Mutations in a nanobody designed against a mycobacterial nuclear transport factor 2 family protein

The target was a nuclear transport factor 2 family protein from Mycobacterium, or one domain of it: MSELLTDDMEFDLSDGNPDVPSIIGRDNVLDAVQTSVAGAKTVHQVHTPEFDLHGDEASVIWAVQERVVWDNGTSLTAFGHYHDRWVHVAGQWKISALRLTHLVMDFG

The starting nanobody, numbered sequentially rather than by an antibody scheme, was: QVQLQESGGGLVQPGGSLRLSCAASGDISNSYLLGWYRQSPGKQRELVATITSGGTTDHVYSVKGRFTISRENAKNAWYLQMNSLKPEDTGVYYCHAASIYEKDSWGQGTQVTVSS

Computed backbone of the complex, before any changes:
């Protein structure tokens, strides 16, 4: 995961709450994800990428299904999209930005 | 669902200090970001300060050097120390907790009034 991310990548979570600032930086993004699923069992499935490639940059949209079950028995089942921005640097493609959007969030 | 309750607001003279506290009803260990927001009369709610699970803080320019966010994980609490208060700091202050896979939690707000 971390090898696919630029050092200064942005994770945009404003779809769920427009007041929340983007998370900037690979390590901060990885920490936020790990913190958010702490004490949970998770399944994330991504499908059906749609690519738009322009030279050394690409936009990719993935369909995503998420299932998260926390130790206290509460849960989330969600459907939405990851919207990726990729950049080609030094012979490698890396994610420079990520936005998560949800069509359905079903809390149990 | 975690419930948040602010305390420590009140009336203070310009140049004075207040300490806001946010107490959570349950475990906030899966919140990647804790924060304080404020809403002045007639304005939109705005971010004031955040602190990450790792302890990294960020403050908006208008309060930098005057306000300090901190957290106390053992108590499920976080704080906003507000020094050198100005009339433009007047507003309702809300605490906030965010996780990627849960609804955000907001407090009900505490009034801070800076007036001579």
């Amino acid at each position: 995961m971390s090898e696919l991310l630029t050092d200064d990548m942005e994770f945009d979570l404003s779809d769920g709450n427009p007041d929340v600032p983007s998370i900037i930086g690979r390590d901060n993004v990885l920490d936020a994800v790990q913190t958010s699923v702490a004490g949970a069992k998770t399944v994330h499935q991504v499908h059906t990428p749609e690519f738009d490639l322009h030279g050394d940059e690409a936009s990719v949209i993935w369909a995503v299904q998420e299932r998260v079950v926390w130790d206290n028995g509460t849960s989330l089942t969600a459907f939405g999209h990851y919207h990726d921005r990729w950049v080609h640097v030094a012979g490698q493609w890396k994610i420079s930005a990520l936005r998560l959007t949800h069509l359905v969030m079903d809390f149990g | 669902q975690v419930q948040l309750q602010e305390s420590g607001g009140g009336l203070v003279q310009p140049g004075g200090s207040l300490r806001l506290s946010c107490a959570a009803s349950g475990d906030i260990s899966n919140s990647y970001l804790l924060g304080w927001y404020r809403q002045s009369p007639g304005k939109q709610r705005e971010l004031v300060a955040t602190i990450t699970s790792g302890g990294t803080t960020d403050h908006v320019y208008s309060v930098k050097g005057r306000f300090t966010i901190s957290r106390e994980n053992a108590k499920n609490a976080w704080y906003l120390q507000m020094n050198s208060l100005k009339p433009e700091d007047t507003g309702v202050y809300y605490c906030h907790a965010a996780s990627i896979y849960e609804k955000d939690s907001w407090g009900q707000g505490t009034q801070v009034t800076v007036s001579s």

All structures and outcomes described here were predicted by computation, not measured.

In trial 1, the model predicted essentially unaltered binding for Gly54 to Ala in the binder's CDR2. Both residues only grazed target Asp31, so the added methyl group apparently found little to do. Elsewhere, binder His96 lost its hydrogen bond to target Asn17. The starting design remained the current lead.

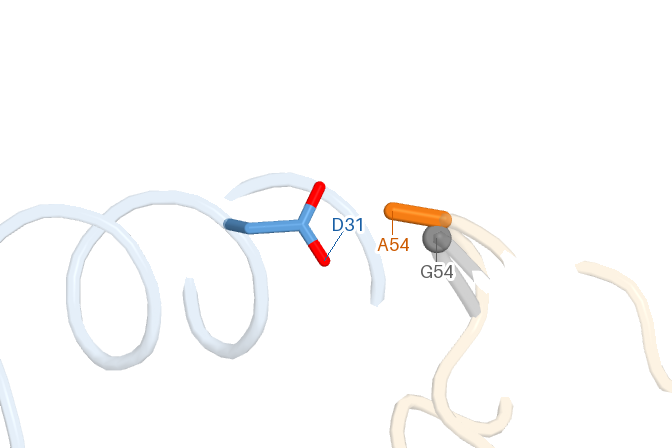
Gly54 to Ala beside target Asp31, with the old side chain gray, the new one orange and target residues blue. Here and below, any dashes link polar atoms that lie close in one sampled model; the text follows the consensus of the predictions, so the two can differ.

In trial 2, Tyr32 to Ile in CDR1 raised the predicted affinity. Both side chains lay against target Leu13, Ile23, Ala32 and Thr35, but the compact, branched isoleucine may have fitted this largely nonpolar patch better. Binder Leu33 and Thr50 gained packing on target Leu13 and Pro21, respectively, and the Gly54 backbone bonded to target Asp31, while binder Tyr37 and Arg45 let go of target Asp19. This variant became the current lead.

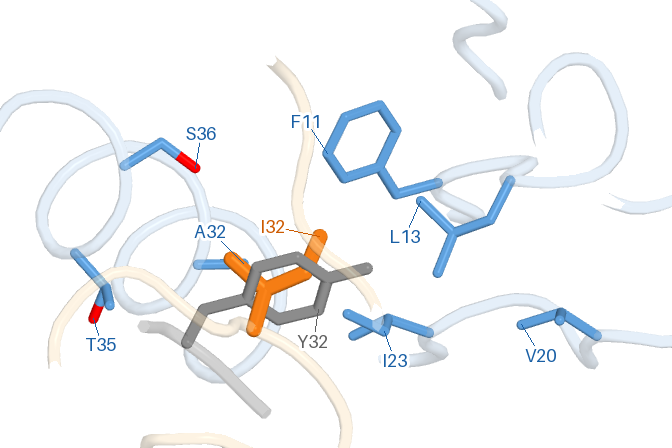
Tyr32 to Ile among target Leu13, Ile23, Ala32 and Thr35.

With Ser31 to Val, Ile32 to Tyr and Ser99 to Ala in trial 3, the binder was expected to hold the target more loosely than the current lead did. Val31, like serine, only brushed target Thr35, and Ala99 in CDR3 gained a backbone hydrogen bond to target Asn17. The tyrosine lost contact with Thr35, and the packing gained by binder Leu33 and Thr50 disappeared. Its return may have contributed, although it was not tested alone here.

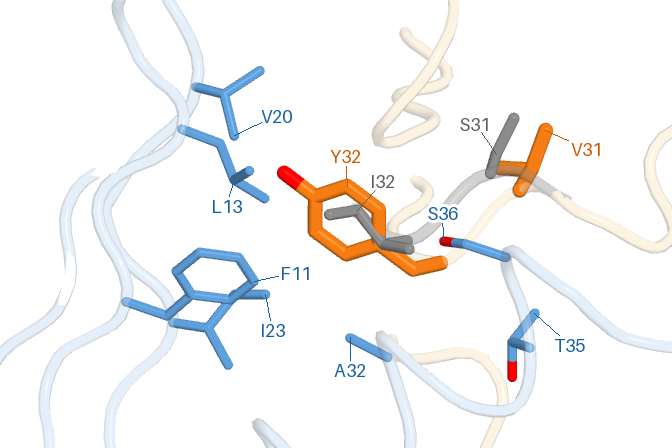
Ile32 to Tyr and Ser31 to Val near target Leu13, Ile23, Ala32 and Thr35.

Trial 4 combined Ile32 to Tyr, Leu34 to Arg and Gly54 to Ala, and predicted binding held roughly steady against the current lead, which was retained. Tyrosine kept the isoleucine's partners, binder position 34 had no lasting contact before or after, and Ala54 lacked the backbone bond to target Asp31. New contacts from binder Asn30 to target Ser36 and from binder Tyr37 to target Asp19 may have offset the losses.

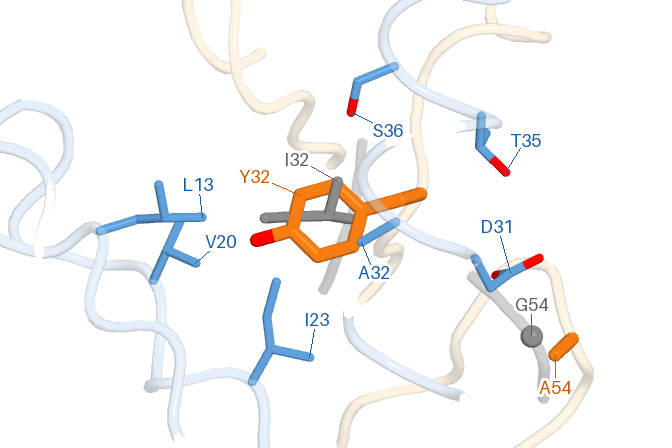
Ile32 to Tyr and Gly54 to Ala with target Leu13, Ile23, Asp31, Ala32 and Thr35.

The trial 5 variant, with Asn30 to His, Ser31 to Tyr and Ser53 to Asn, was predicted to be a looser binder than the current lead. Both CDR1 positions stayed at the fringe of the interface. In CDR2, Ser53 had hydrogen bonded to target Asp31 and Thr35, whereas the longer asparagine bonded only to Thr35. Binder Tyr101 also lost packing on target Glu66 and Val68, so the cause was not isolated.

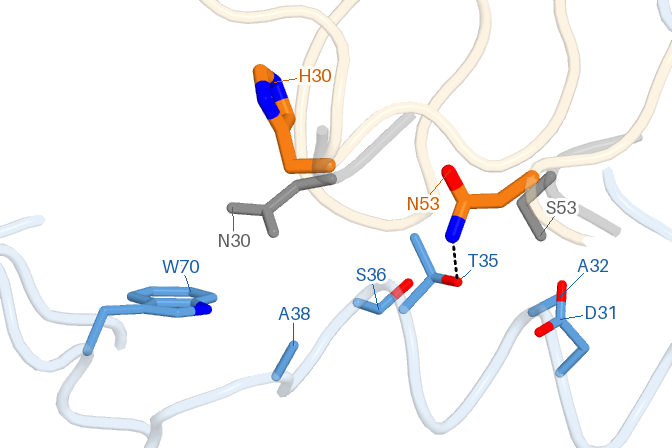
Ser53 to Asn and Asn30 to His near target Asp31, Thr35 and Ser36.

In trial 6, the modelled complex associated less readily than the current lead after Ile32 to Tyr, Gly55 to Arg and Asp104 to Ser. Binder position 55 made no lasting contact in either form, and Ser104 in CDR3 gained a hydrogen bond to target Asn17. The tyrosine kept the isoleucine's partners, but binder Leu33 left target Leu13, and binder Leu47 and Thr50 left target Pro21. That lost packing may have outweighed the gains.

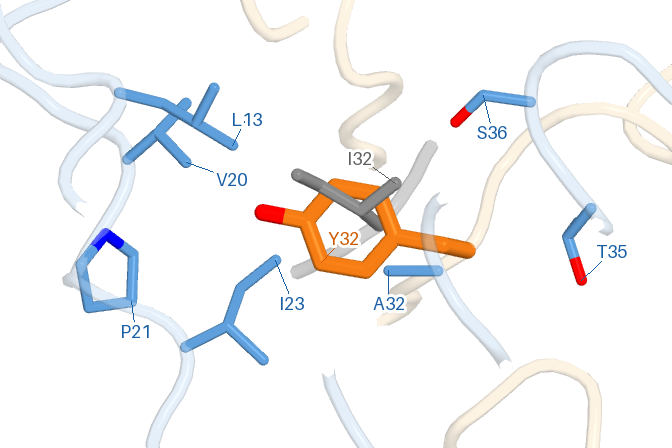
Ile32 to Tyr with target Leu13, Pro21, Ile23, Ala32 and Thr35.

For Glu102 to Leu in trial 7, the model predicted much the same binding as for the current lead. This CDR3 glutamate had no stable partner, whereas leucine rested against target Phe107, a suitably nonpolar surface. Binder Asn30 also bonded to the backbone of target Thr35 and Ser36. Lost packing by binder Leu33 and Thr50 may have cancelled these gains, and the mutation was not adopted.

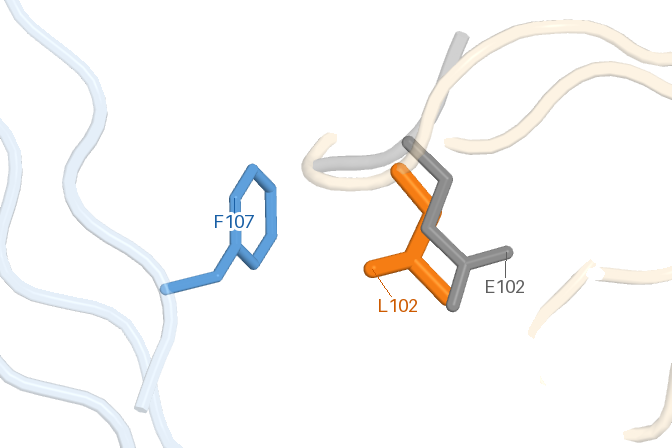
Glu102 to Leu beside target Phe107.

In trial 8, Ser53 to Gly lowered the predicted affinity relative to the current lead. The serine had packed against target Thr35 and bonded to both Asp31 and Thr35, while glycine merely skimmed Asp31. With no other contact changes evident, this suggested that the small hydroxyl side chain was a real anchor on the target helix.

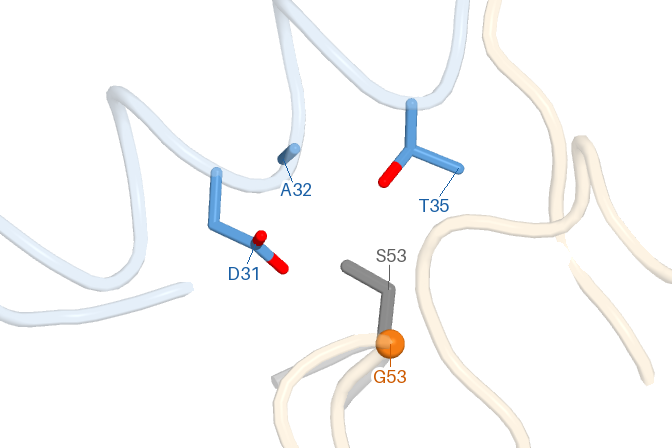
Ser53 to Gly with target Asp31, Ala32 and Thr35.

With Thr50 to Ile, Tyr101 to Leu and Asp104 to Tyr in trial 9, the binder was expected to bind far more weakly than the current lead. No reliable binding arrangement emerged, so new contacts could not be assessed. In the current lead, binder Thr50 touched target Pro21 and Asp104 was peripheral, while Tyr101 in CDR3 lay among target Ser36, Glu66, Val68, Trp70, Leu76 and His102 and hydrogen bonded to Glu66. Losing that ring and hydroxyl was a plausible but unproven cause.

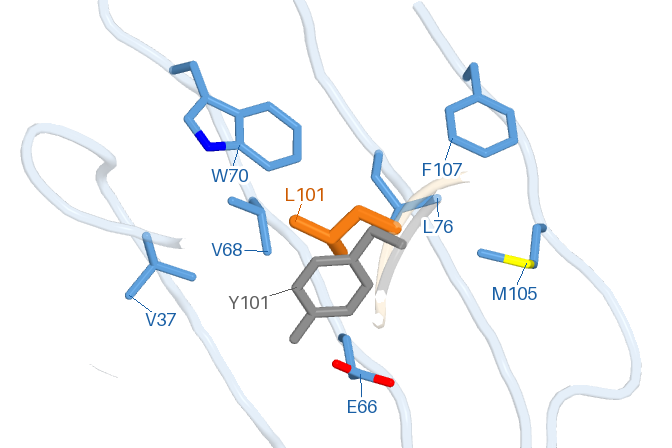
Tyr101 to Leu with target Glu66, Val68, Trp70 and Leu76.

Trial 10 combined Ile32 to Thr, Leu33 to Glu and Gly54 to Val, and predicted binding fell far below that of the current lead. The model could not place this binder with confidence. Binder Ile32 and Leu33 had covered target Leu13, Pro21 and Ile23, a nonpolar surface unlikely to compensate a buried hydroxyl or charge. Valine might also have disturbed the backbone bond from binder position 54 to target Asp31.

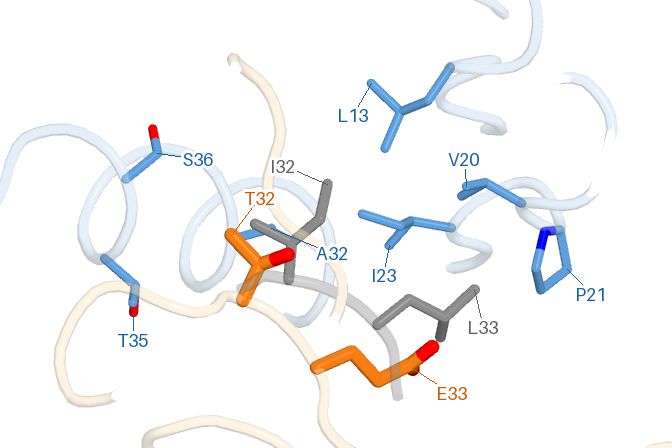
Ile32 to Thr and Leu33 to Glu with target Leu13, Pro21 and Ile23.

The trial 11 variant, Asp104 to Ser, was predicted to be about level with the current lead and was not kept. The aspartate had hovered near target Gly16, Asn17 and Val20. The smaller, uncharged serine settled against Asn17, as did binder Ala98, and the Ser99 backbone bonded to it, but binder Tyr101 lost target Val68. Serine by itself therefore seemed an unlikely cause of the decline in trial 6.

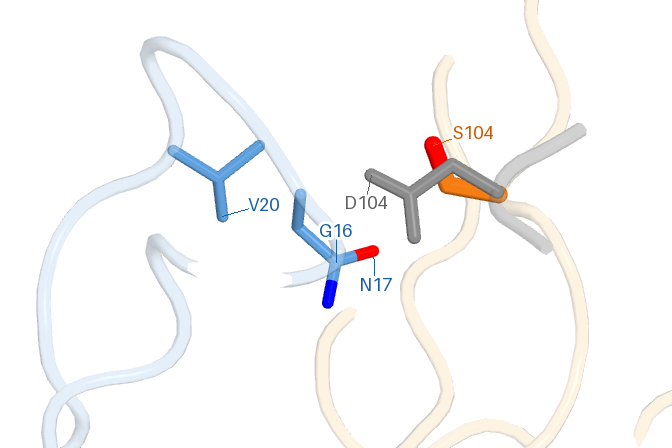
Asp104 to Ser near target Gly16, Asn17 and Val20.

In trial 12, the modelled complex associated far less readily than the current lead after Ile32 to Asn, Gly54 to Arg and Ile100 to Tyr. Asn32 bonded to target Ser36 and the Ala32 backbone but abandoned Leu13 and Ile23. Arg54 traded the backbone bond for packing on target Asp27 and Asp31. In CDR3, Tyr100 kept target Phe11 and exchanged Ser36 for Leu13 and Leu100. The new polar bonds may have been poor substitutes for nonpolar packing, although no mutation was isolated.

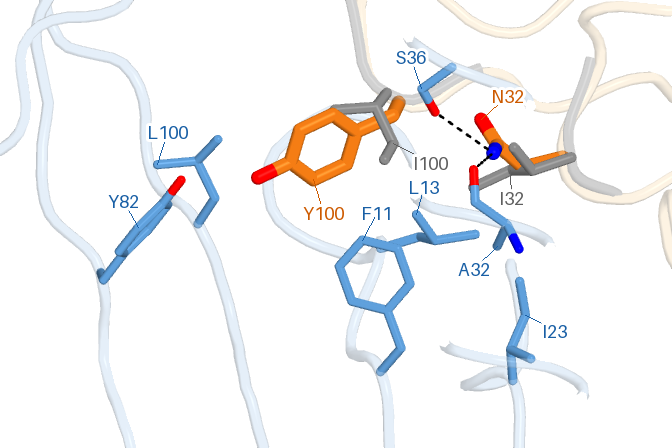
Ile100 to Tyr and Ile32 to Asn among target Phe11, Leu13, Ile23, Ala32, Ser36 and Leu100.

For Thr50 to Asp, Thr56 to Ile and Tyr101 to Phe in trial 13, the model predicted severely impaired binding relative to the current lead. Asp50 lost target Pro21, and Ile56 in CDR2 could not keep the threonine's hydrogen bond to target Asn28. Phe101 occupied much of the tyrosine's site but had no hydroxyl for target Glu66. Binder Ile32 also slipped off target Leu13 and Ile23. Any of these losses could have contributed.

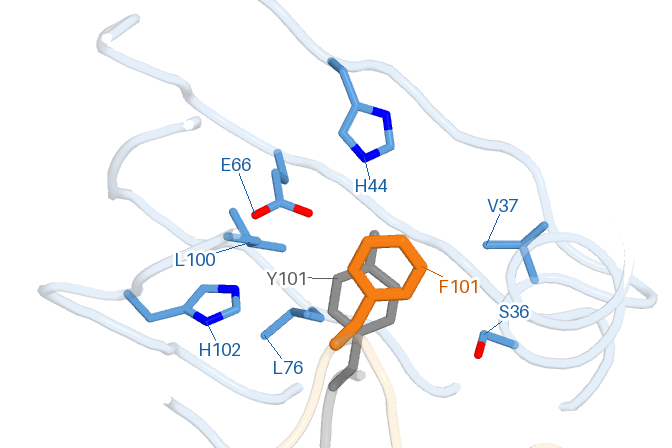
Tyr101 to Phe with target Ser36, Val37, Glu66, Leu76 and Leu100.

In trial 14, Ser31 to Ala, Gly54 to Ala and Ser99 to Met together raised the predicted affinity. Binder position 31 still only skirted target Thr35, and position 99 still had no stable partner. Ala54 kept the backbone bond to target Asp31 and added packing there, while binder Thr52 gained a hydrogen bond to target Asn28, although Ser53 lost its bond to Thr35. CDR2 may have become better seated, but Ala54 had been neutral in trial 1 and could not be credited alone. This variant became the current lead.

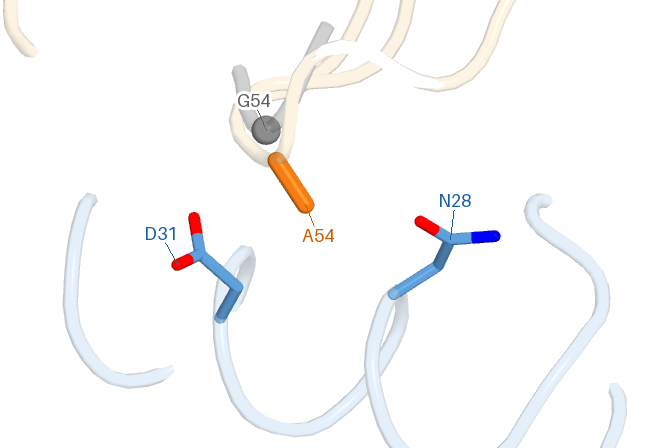
Gly54 to Ala with target Asn28 and Asp31.

With Ile32 to Tyr, Ala54 to Gly and Thr56 to Ile in trial 15, the binder was expected to hold the target much more loosely than the current lead did. The tyrosine kept the isoleucine's partners, but Gly54 lost its grip on target Asp31. Ile56 made no contact with target Asn28, and binder Thr52 lost its bond there too. Release of CDR2 from these polar helix residues was a likely contributor.

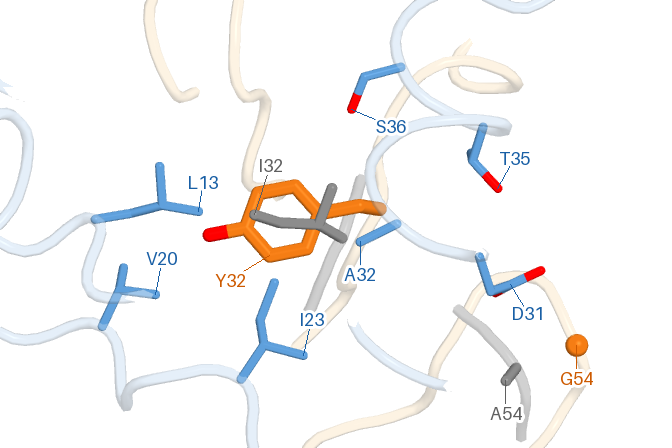
Ile32 to Tyr and Ala54 to Gly with target Leu13, Ile23, Asp31 and Ala32.

Trial 16 combined Ser29 to Ile, Ser53 to Arg and Asp104 to Leu, and predicted binding deteriorated sharply against the current lead. Binder position 29 remained marginal, and Leu104 found no partner. Despite its positive charge, Arg53 lost the serine's bond to target Asp31, keeping only packing on Thr35. Binder Thr52 and Ala54 also lost their hydrogen bonds, suggesting that the long side chain displaced CDR2.

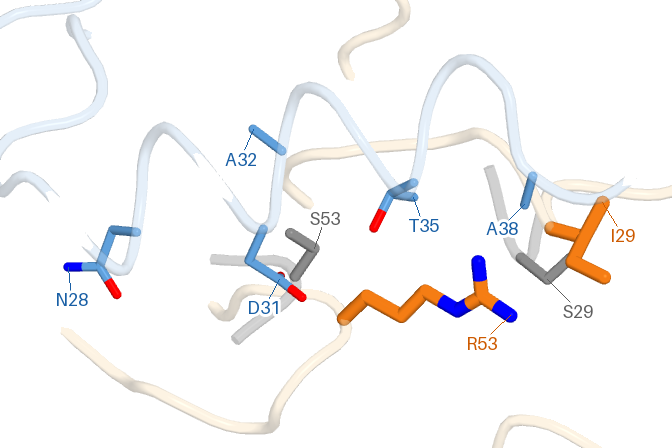
Ser53 to Arg and Ser29 to Ile near target Asn28, Asp31 and Thr35.

The trial 17 variant, with Glu102 to Leu, Lys103 to Pro and Asp104 to Ser, was predicted to be a tighter binder than the current lead and replaced it. Leu102 packed against target Trp70 where glutamate had been unengaged, while Pro103 and Ser104 lightly touched target Phe107 and Asn17, respectively. Binder Asn30 gained bonds to the backbone of target Thr35 and Ser36. Proline may have stiffened CDR3, but because the other two mutations had each been neutral on an earlier lead, the gain could be assigned only to the combination.

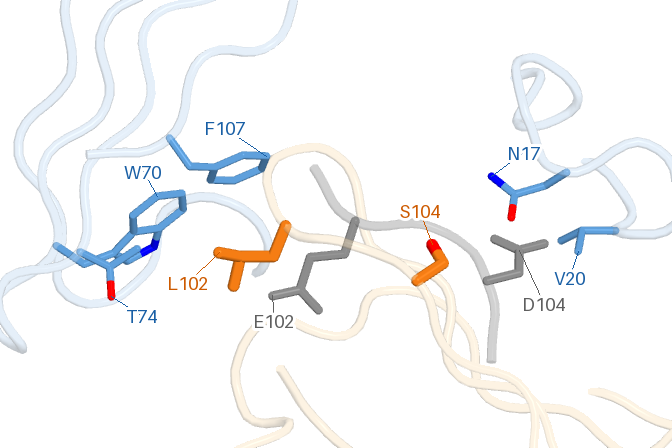
Asp104 to Ser and Glu102 to Leu with target Asn17, Trp70 and Phe107.

In trial 18, the modelled complex associated far less readily than the current lead after Thr52 to Met. Methionine packed against target Ile23 and Asn28 but forfeited the threonine's hydrogen bond to Asn28. Binder Ile32, Leu33 and Thr50 also lost some packing. The position thus appeared to need a short polar side chain more than additional nonpolar bulk.

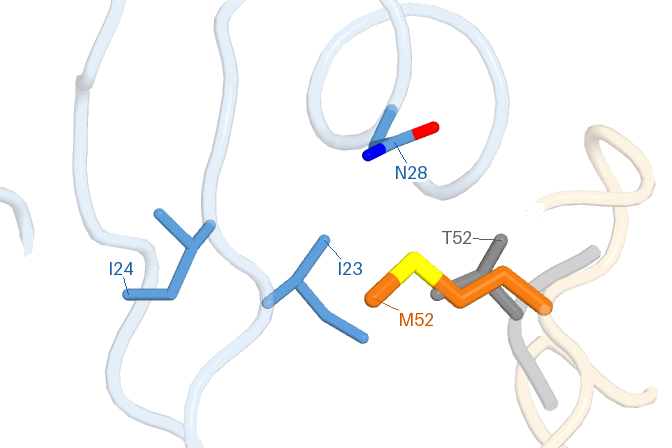
Thr52 to Met with target Ile23, Ile24 and Asn28.

The best design overall was that of trial 17, which carried Ser31 to Ala, Tyr32 to Ile, Gly54 to Ala, Ser99 to Met, Glu102 to Leu, Lys103 to Pro and Asp104 to Ser. It had a confidently modelled interface and was predicted to bind far better than the starting design: QVQLQESGGGLVQPGGSLRLSCAASGDISNAILLGWYRQSPGKQRELVATITSAGTTDHVYSVKGRFTISRENAKNAWYLQMNSLKPEDTGVYYCHAAMIYLPSSWGQGTQVTVSS

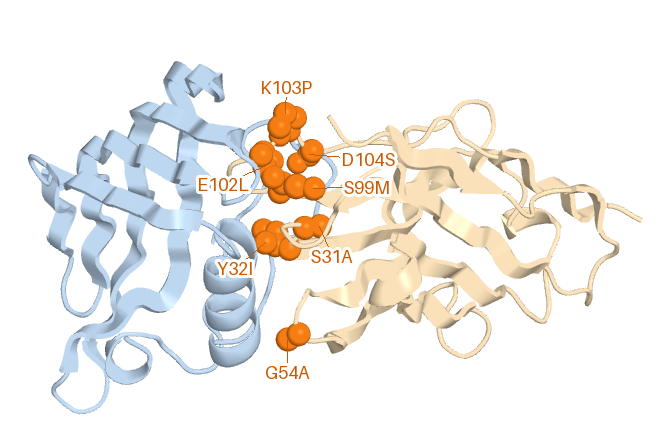
The final complex, with the target pale blue, the binder pale orange and side chains differing from the start shown as orange spheres.

Overall, the predictions favored nonpolar side chains at binder positions 32 and 33, covering target Leu13, Pro21 and Ile23, with isoleucine generally preferred to tyrosine at 32. In CDR2 they favored small residues along the target helix: Thr52 and Thr56 bonding to Asn28, Ser53 to Asp31 and Thr35, and the Ala54 backbone to Asp31. In CDR3, the best design set Ile100 against target Phe11, Leu102 against Trp70, and Tyr101 in a largely nonpolar pocket where it could bond to His44 and Glu66. Binder Asn30 supported these contacts by bonding to the target backbone, and Arg45 formed a salt bridge with target Asp19.

The predictions argued most directly against removing the Ser53 side chain or replacing Thr52 with a long nonpolar one. On the weaker evidence of combined mutations, they also disfavored polar or charged residues at binder positions 32 and 33, larger residues at 53, and replacement of Thr50, Thr56 or Tyr101.